Target, a bacterial transposase IS200-like domain-containing protein: MPRPLHISYKNAFYHITSRGHRKEKIFYDDKDKKTFIQKLDEAFRKYDITCYAYCLMDNHYHLFIKTAKPNISLVLHYLNTSYANWFCTRYQL

Starting design, an 87-residue minibinder: EDIDIELLGDADTNEYEAILKFLESLAKEGALDKEVLEKIKKALEENKDKDAEELAKVIKDALKSDDKGVFFIRLGGKSYVFLLSKD

This is the structural model for those sequences.
Amino acid sequence: MPRPLHISYKNAFYHITSRGHRKEKIFYDDKDKKTFIQKLDEAFRKYDITCYAYCLMDNHYHLFIKTAKPNISLVLHYLNTSYANWFCTRYQL
Amino acid sequence: EDIDIELLGDADTNEYEAILKFLESLAKEGALDKEVLEKIKKALEENKDKDAEELAKVIKDALKSDDKGVFFIRLGGKSYVFLLSKD
């Protein structure tokens, strides 16, 4: 069962962990990580997110963020879709 | 893609509390050593009257080169890179 979207709250602090499918790498090099950070910044500005911390591992990432609006699912969808499209284009998938 | 969303706090949670909960969550997941967590918690408690920039320096100093892993903390508009290792 996927996680319920109704856990989205305004003014809430979250720890997000996102992992690649079957522990596959989501970052192969520094350019991948740099691009992800750029897309993070875009998402945070678009959705009014305060980012306190992030950790980029080869096959997963962590975020420590605070939302202003009840929009965590929209933020993650935007971020993950934007990065996935770039990743698939870069690696011709 | 597998996404885990953990609620750490709400509108009544201050940043200091949220930082502590985040660090405890990392330790529970094995991403942060328990000994390192306790070192950071002690340092933060001794400096809880400091602003966010100083607290970031406290965390950075507590995580010096003996600890492994990678994470970034953004406090007071600045990002800090830390090495933490579970492996």

The site lay mainly on the target's β-strands. The binder's first strand paired through backbone hydrogen bonds with the target segment from Asn11 to Arg19, and its second strand paired with target Tyr52 and Tyr54. Between these strands, the binder's first helix rested on target Phe13, His15, Tyr52, Ala53, His62 and Phe64. All structures and binding outcomes here were computed from models of the complex, and none was measured.

## Trial 1: L8F

L8F, in the binder's first strand, decreased predicted affinity. Leu8 had packed against target Phe13, Tyr14, His15 and Phe64. Phenylalanine kept the backbone hydrogen bond to Phe13 but lost the Tyr14 packing, and binder Ile19 lost contact with Phe64. New contacts farther along the helix, including a salt bridge from binder Glu29 to target Arg19, did not compensate. The rigid ring probably fitted this aromatic cluster less well than leucine.

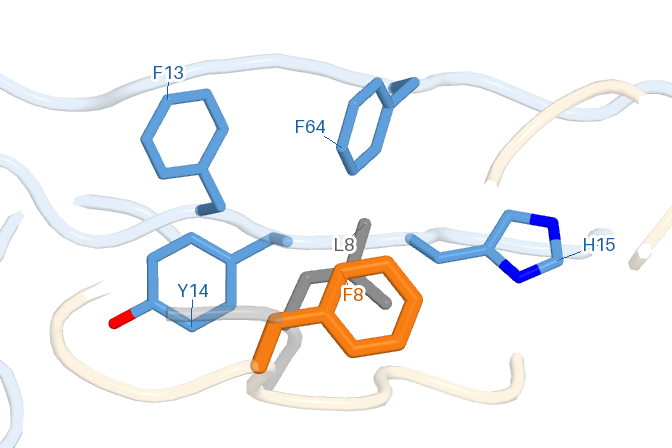
L8F beside target Phe13, Tyr14, His15 and Phe64, with the old side chain in gray, the new one in orange and target residues in blue. These views use one predicted model apiece and draw its polar contacts as dashes; the text goes by what most predictions agree on, which may be fewer bonds.

## Trial 2: G9M + R74A

Predicted affinity decreased with G9M + R74A. Both strand positions kept their backbone hydrogen bonds, Met9 to target Phe13 and Ala74 to target Tyr52, and Ala74 still packed on Tyr52. Binder Leu7 lost its packing on target Tyr9, while binder Ala11 gained packing on target Asn11. Crowding at the former glycine or loss of the long arginine side chain could have been responsible, but neither edit was tested alone.

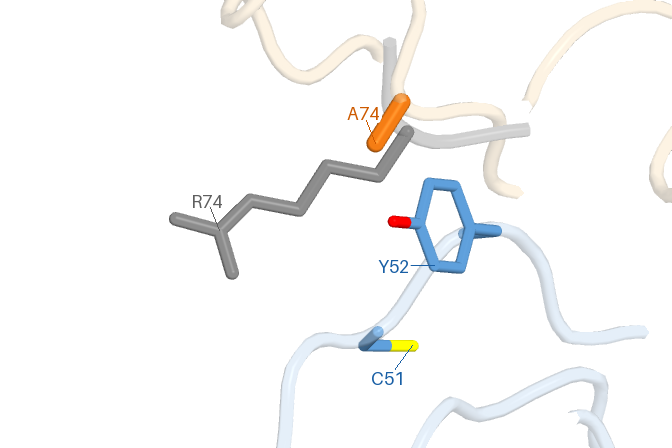
R74A beside target Cys51 and Tyr52.

## Trial 3: D4W

D4W left predicted affinity essentially unchanged. Tryptophan preserved the first strand's backbone hydrogen bond to target Thr17 and added packing on Thr17 and Arg19. Covering these polar residues apparently offered little, and the starting sequence remained the working design.

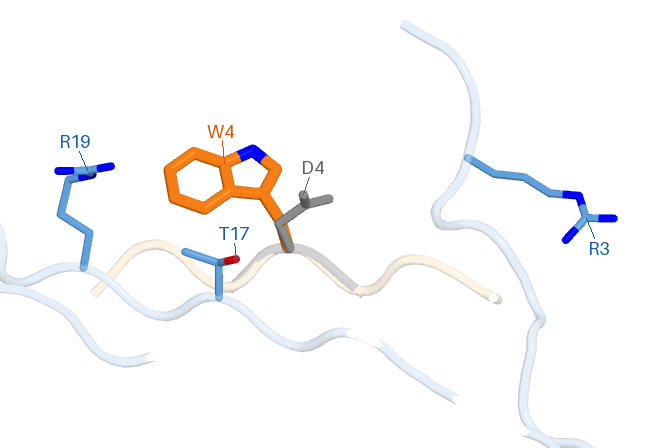
D4W beside target Arg3, Thr17 and Arg19.

## Trial 4: E1Q + D67K

E1Q + D67K increased predicted affinity and became the working design. At the binder's N-terminus, Glu1 had hydrogen-bonded to target Ser18, whereas Gln1 only grazed the stretch from Ser18 to His21 in this model. In a binder loop, Asp67 had made no steady contact, and Lys67 just brushed target Met57. Binder Glu6 gained a hydrogen bond to target His15, and binder Ser25 gained packing on it. Both edits made the binder less negative, which may have helped, but their effects were not separated.

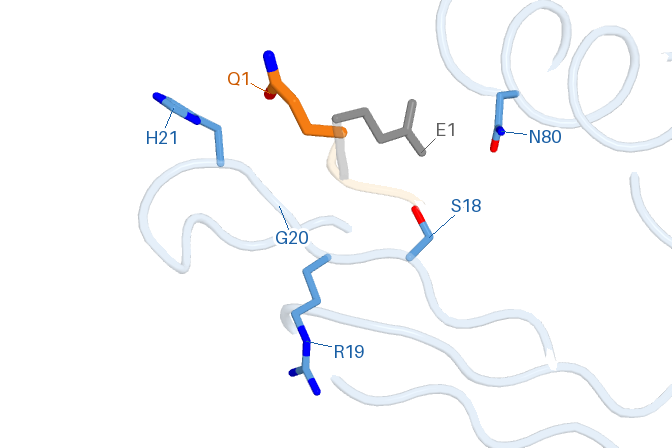
E1Q beside target Ser18, Arg19, Gly20 and His21.

## Trial 5: F72M

A large increase in predicted affinity followed F72M, which was carried into the working design. In the binder's second strand, Phe72 had packed on target Cys51, Tyr52, Ala53 and Tyr54. Methionine kept the backbone hydrogen bond to Tyr54 and all of that packing except on Tyr52. Binder Glu6 lost its added hydrogen bond to target His15, and binder Glu15 its packing on target Phe13, so new contacts did not explain the gain. A flexible, unbranched side chain may have let the paired strands settle together with less strain.

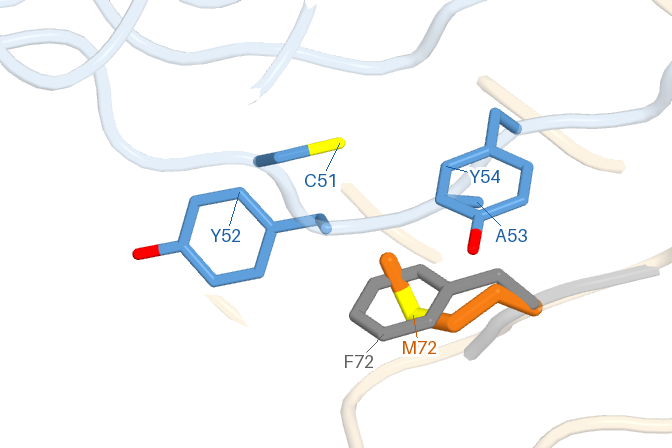
F72M beside target Cys51, Tyr52, Ala53 and Tyr54.

## Trial 6: E15P + A31T

With E15P + A31T, predicted affinity decreased. Glu15, early in the binder's first helix, had hydrogen-bonded to and packed on target Tyr52, whereas proline only skimmed target Phe13 and Phe64. In the loop after the helix, Thr31 packed on target Met57 and His62 and hydrogen-bonded to His60 and His62, where alanine had scarcely reached His62. These gains apparently did not offset the change at the other end of the helix.

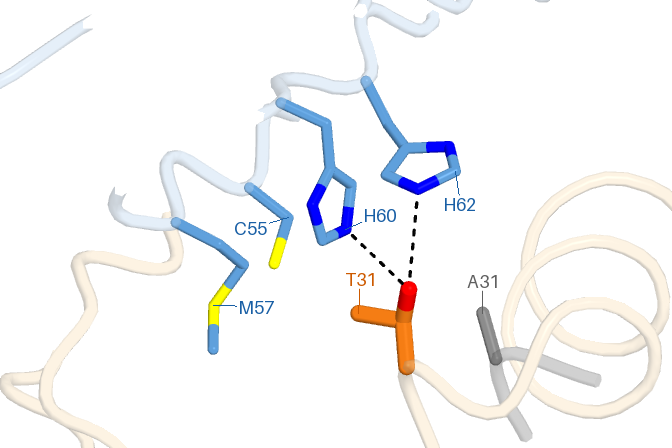
A31T beside target Cys55, Met57, His60 and His62.

## Trial 7: A31T

A31T alone made no appreciable difference to predicted affinity. Like alanine, threonine had only marginal contact with target His62. The hydrogen bonds of the previous trial did not recur, which suggested that they depended on the accompanying proline.

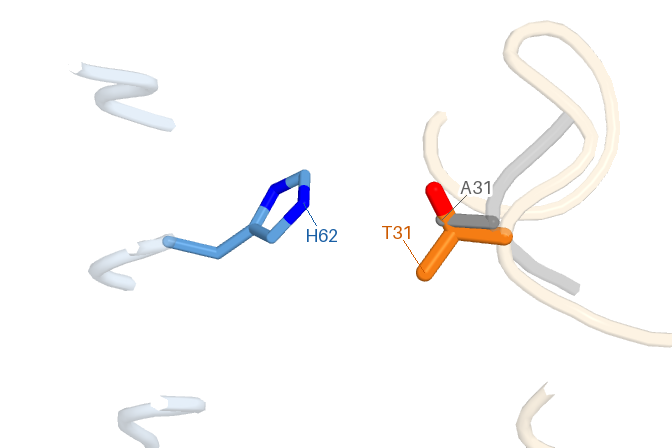
A31T beside target His62.

## Trial 8: D4R + E15P

D4R + E15P decreased predicted affinity. Arg4 retained the backbone hydrogen bond to target Thr17 and added no contact. Pro15 packed on target Phe13 but again gave up Tyr52. Farther along the helix, binder Ser25 lost its hydrogen bond to target His15, and binder Phe22 gained packing on target His62 and Leu63, consistent with a shift in how the helix sat.

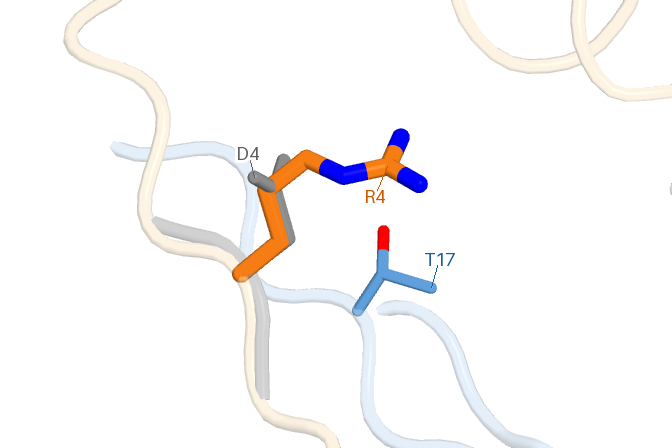
D4R beside target Thr17.

## Trial 9: D4R + V70I

Predicted affinity held about level with D4R + V70I, and neither edit was kept. Arg4 again made only the backbone hydrogen bond to target Thr17. In the second strand, Ile70 kept valine's backbone hydrogen bond to target Leu56 and reached Lys33 and Ile37 on a target helix. This result pointed to proline, rather than arginine, as the likely liability in the previous trial.

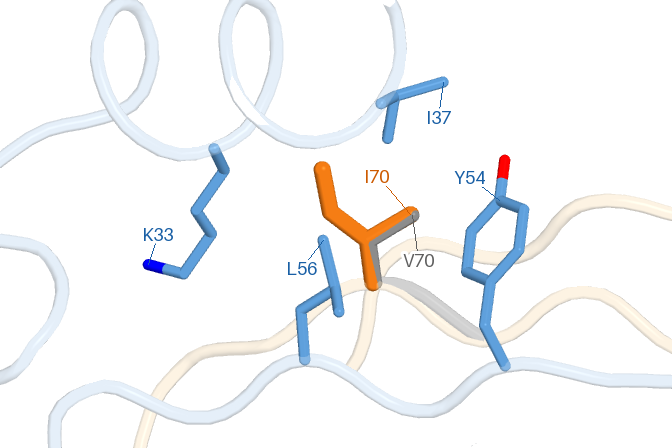
V70I beside target Lys33, Ile37, Tyr54 and Leu56.

## Trial 10: E15P

On its own, E15P produced a large decrease in predicted affinity. The hydrogen bond and packing with target Tyr52 were replaced by packing on target Phe13. Binder Phe22 and Leu26 gained contacts with target His62 and Cys55, respectively, without recovering the loss. Proline lacks a backbone NH and restricts backbone geometry, so it may have disturbed the helix as well as leaving Tyr52 uncovered.

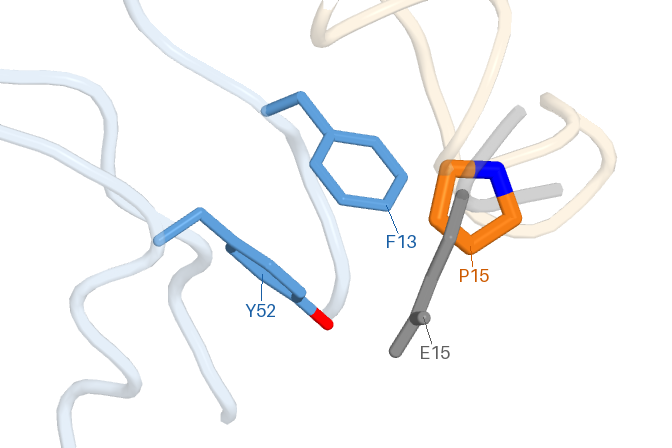
E15P beside target Phe13 and Tyr52.

## Trial 11: V70I

V70I alone had little effect on predicted affinity. The backbone hydrogen bond to target Leu56 persisted, and the extra carbon again reached target Lys33 and Ile37. This packing was reproducible but seemed too peripheral to matter.

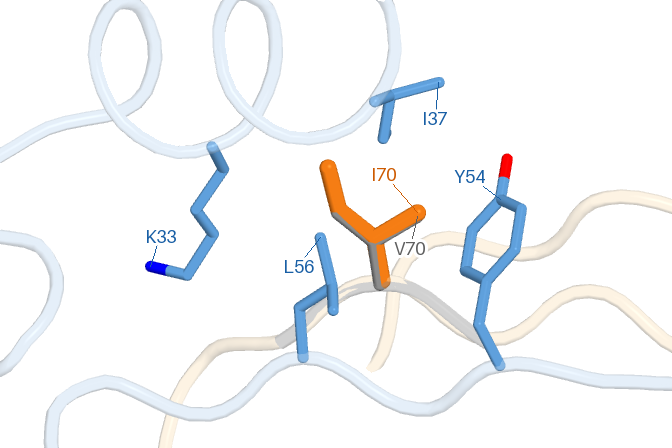
V70I beside target Lys33, Ile37, Tyr54 and Leu56.

## Trial 12: I3Q

After I3Q, predicted affinity stayed about the same. Ile3, in the first strand, had lain loosely against target Ile16, Thr17, Ser18, Leu76 and Asn80. Glutamine packed on Ile16 and hydrogen-bonded to Asn80. An amide that bonds to the target must give up bonds to water, which may explain the absence of a net gain.

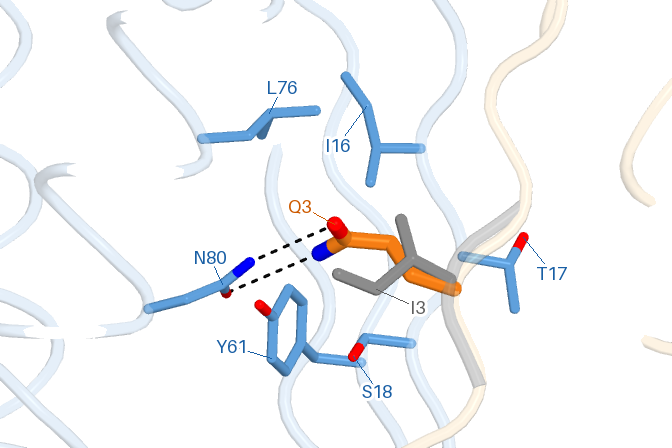
I3Q beside target Ile16, Ser18, Leu76 and Asn80.

## Trial 13: E15I

E15I neither increased nor decreased predicted affinity appreciably. Isoleucine could not form glutamate's hydrogen bond to target Tyr52, but it still packed on that ring and also on target Phe13. The hydrogen bond therefore appeared dispensable when nonpolar packing took its place.

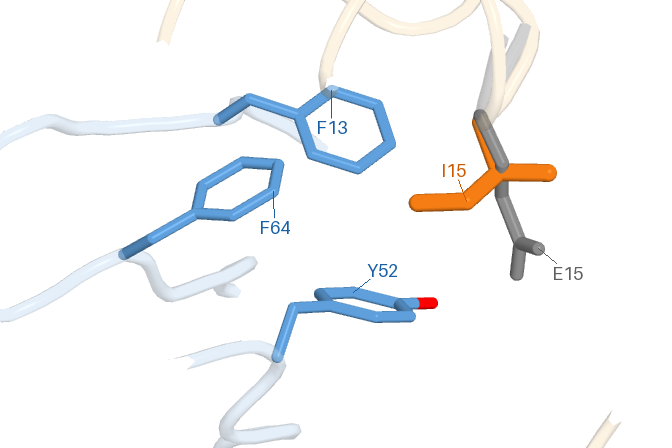
E15I beside target Phe13, Tyr52 and Phe64.

## Trial 14: D2E + V70I

D2E + V70I gave no clear change in predicted affinity. Glu2 kept the first strand's backbone hydrogen bond to target Arg19, and its longer side chain added no contact. Ile70 behaved as before, pairing with target Leu56 and packing on Lys33 and Ile37.

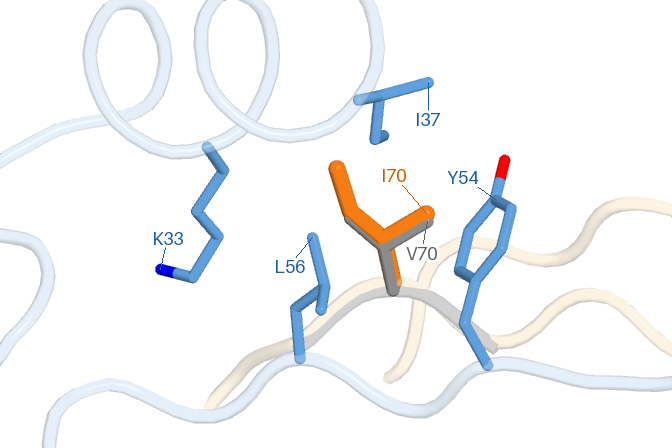
V70I beside target Lys33, Ile37, Tyr54 and Leu56.

## Trial 15: A18V

Predicted affinity decreased sharply with A18V. Like alanine, valine packed from the first helix onto target Phe13 and Phe64. In the second strand, however, binder Ile73 lost its packing on target Ala53, while binder Arg74 gained contact with target Thr50. The space over the aromatic rings was probably too tight for a β-branched side chain, which is also less favorable in a helix.

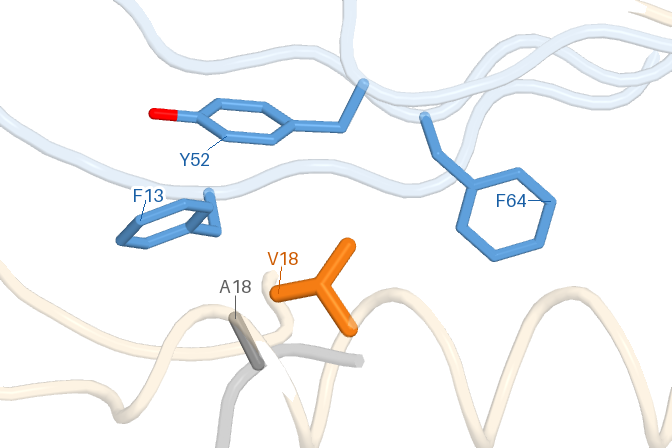
A18V beside target Phe13, Tyr52 and Phe64.

## Trial 16: E15M + L26A

E15M + L26A led to a large decrease in predicted affinity. Met15 kept the packing on target Tyr52 without the hydrogen bond. Later in the helix, Ala26 no longer packed on target His62 as leucine had. Binder Phe22 gained contact with target His62 and Leu63, but binder Phe71 and Ile73 lost their packing on target Cys55 and Ala53. Because isoleucine had been tolerated at position 15, a gap left by Leu26 was the likelier cause, although neither edit was isolated.

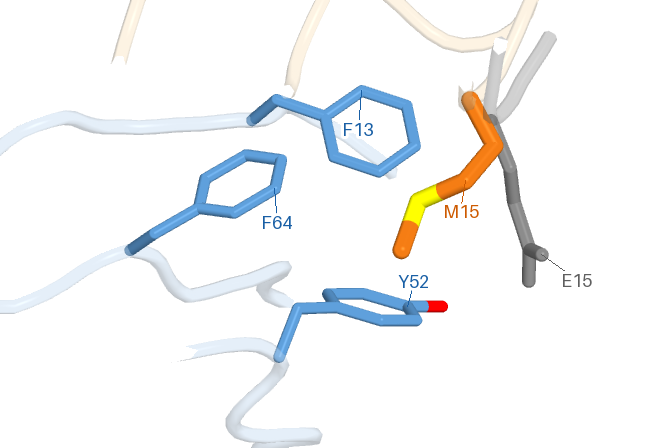
E15M beside target Phe13, Tyr52 and Phe64.

## Final design

The best design overall carried E1Q + D67K + F72M. Its predicted affinity was much higher than that of the start, and its interface was modelled with confidence.

Final sequence: QDIDIELLGDADTNEYEAILKFLESLAKEGALDKEVLEKIKKALEENKDKDAEELAKVIKDALKSDKKGVFMIRLGGKSYVFLLSKD

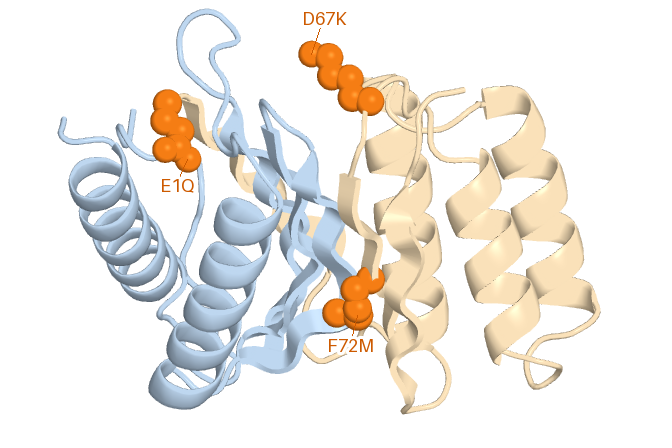
The final complex, with the target in pale blue, the binder in pale orange and side chains that differ from the start as orange spheres.

The predictions favored a binder that paired a strand with each of two target segments: binder residues 2 to 11 with target Asn11 to Arg19, and binder residues 70, 72 and 74 with target Leu56, Tyr54 and Tyr52. At binder position 72, flexible methionine was strongly preferred to phenylalanine. The less acidic combination of Gln1 and Lys67 was also favored.

Over target Phe13 and Phe64, the models preferred closely fitted nonpolar side chains, leucine at binder position 8 and small alanine at 18. Position 15 accepted glutamate or isoleucine, both of which covered target Tyr52. Binder Phe22 lay on target His15, Ala53 and Phe64 and was never varied. Gly9, Leu26 and Arg74 appeared safest to retain, although they were changed only in paired edits.

The predictions argued against proline at position 15 and added bulk at 8 or 18. The edits tried at positions 2, 3, 4, 31 and 70 brought no predicted benefit even when they added contacts, which suggested that fit at the center of this site mattered more than reach at its edges.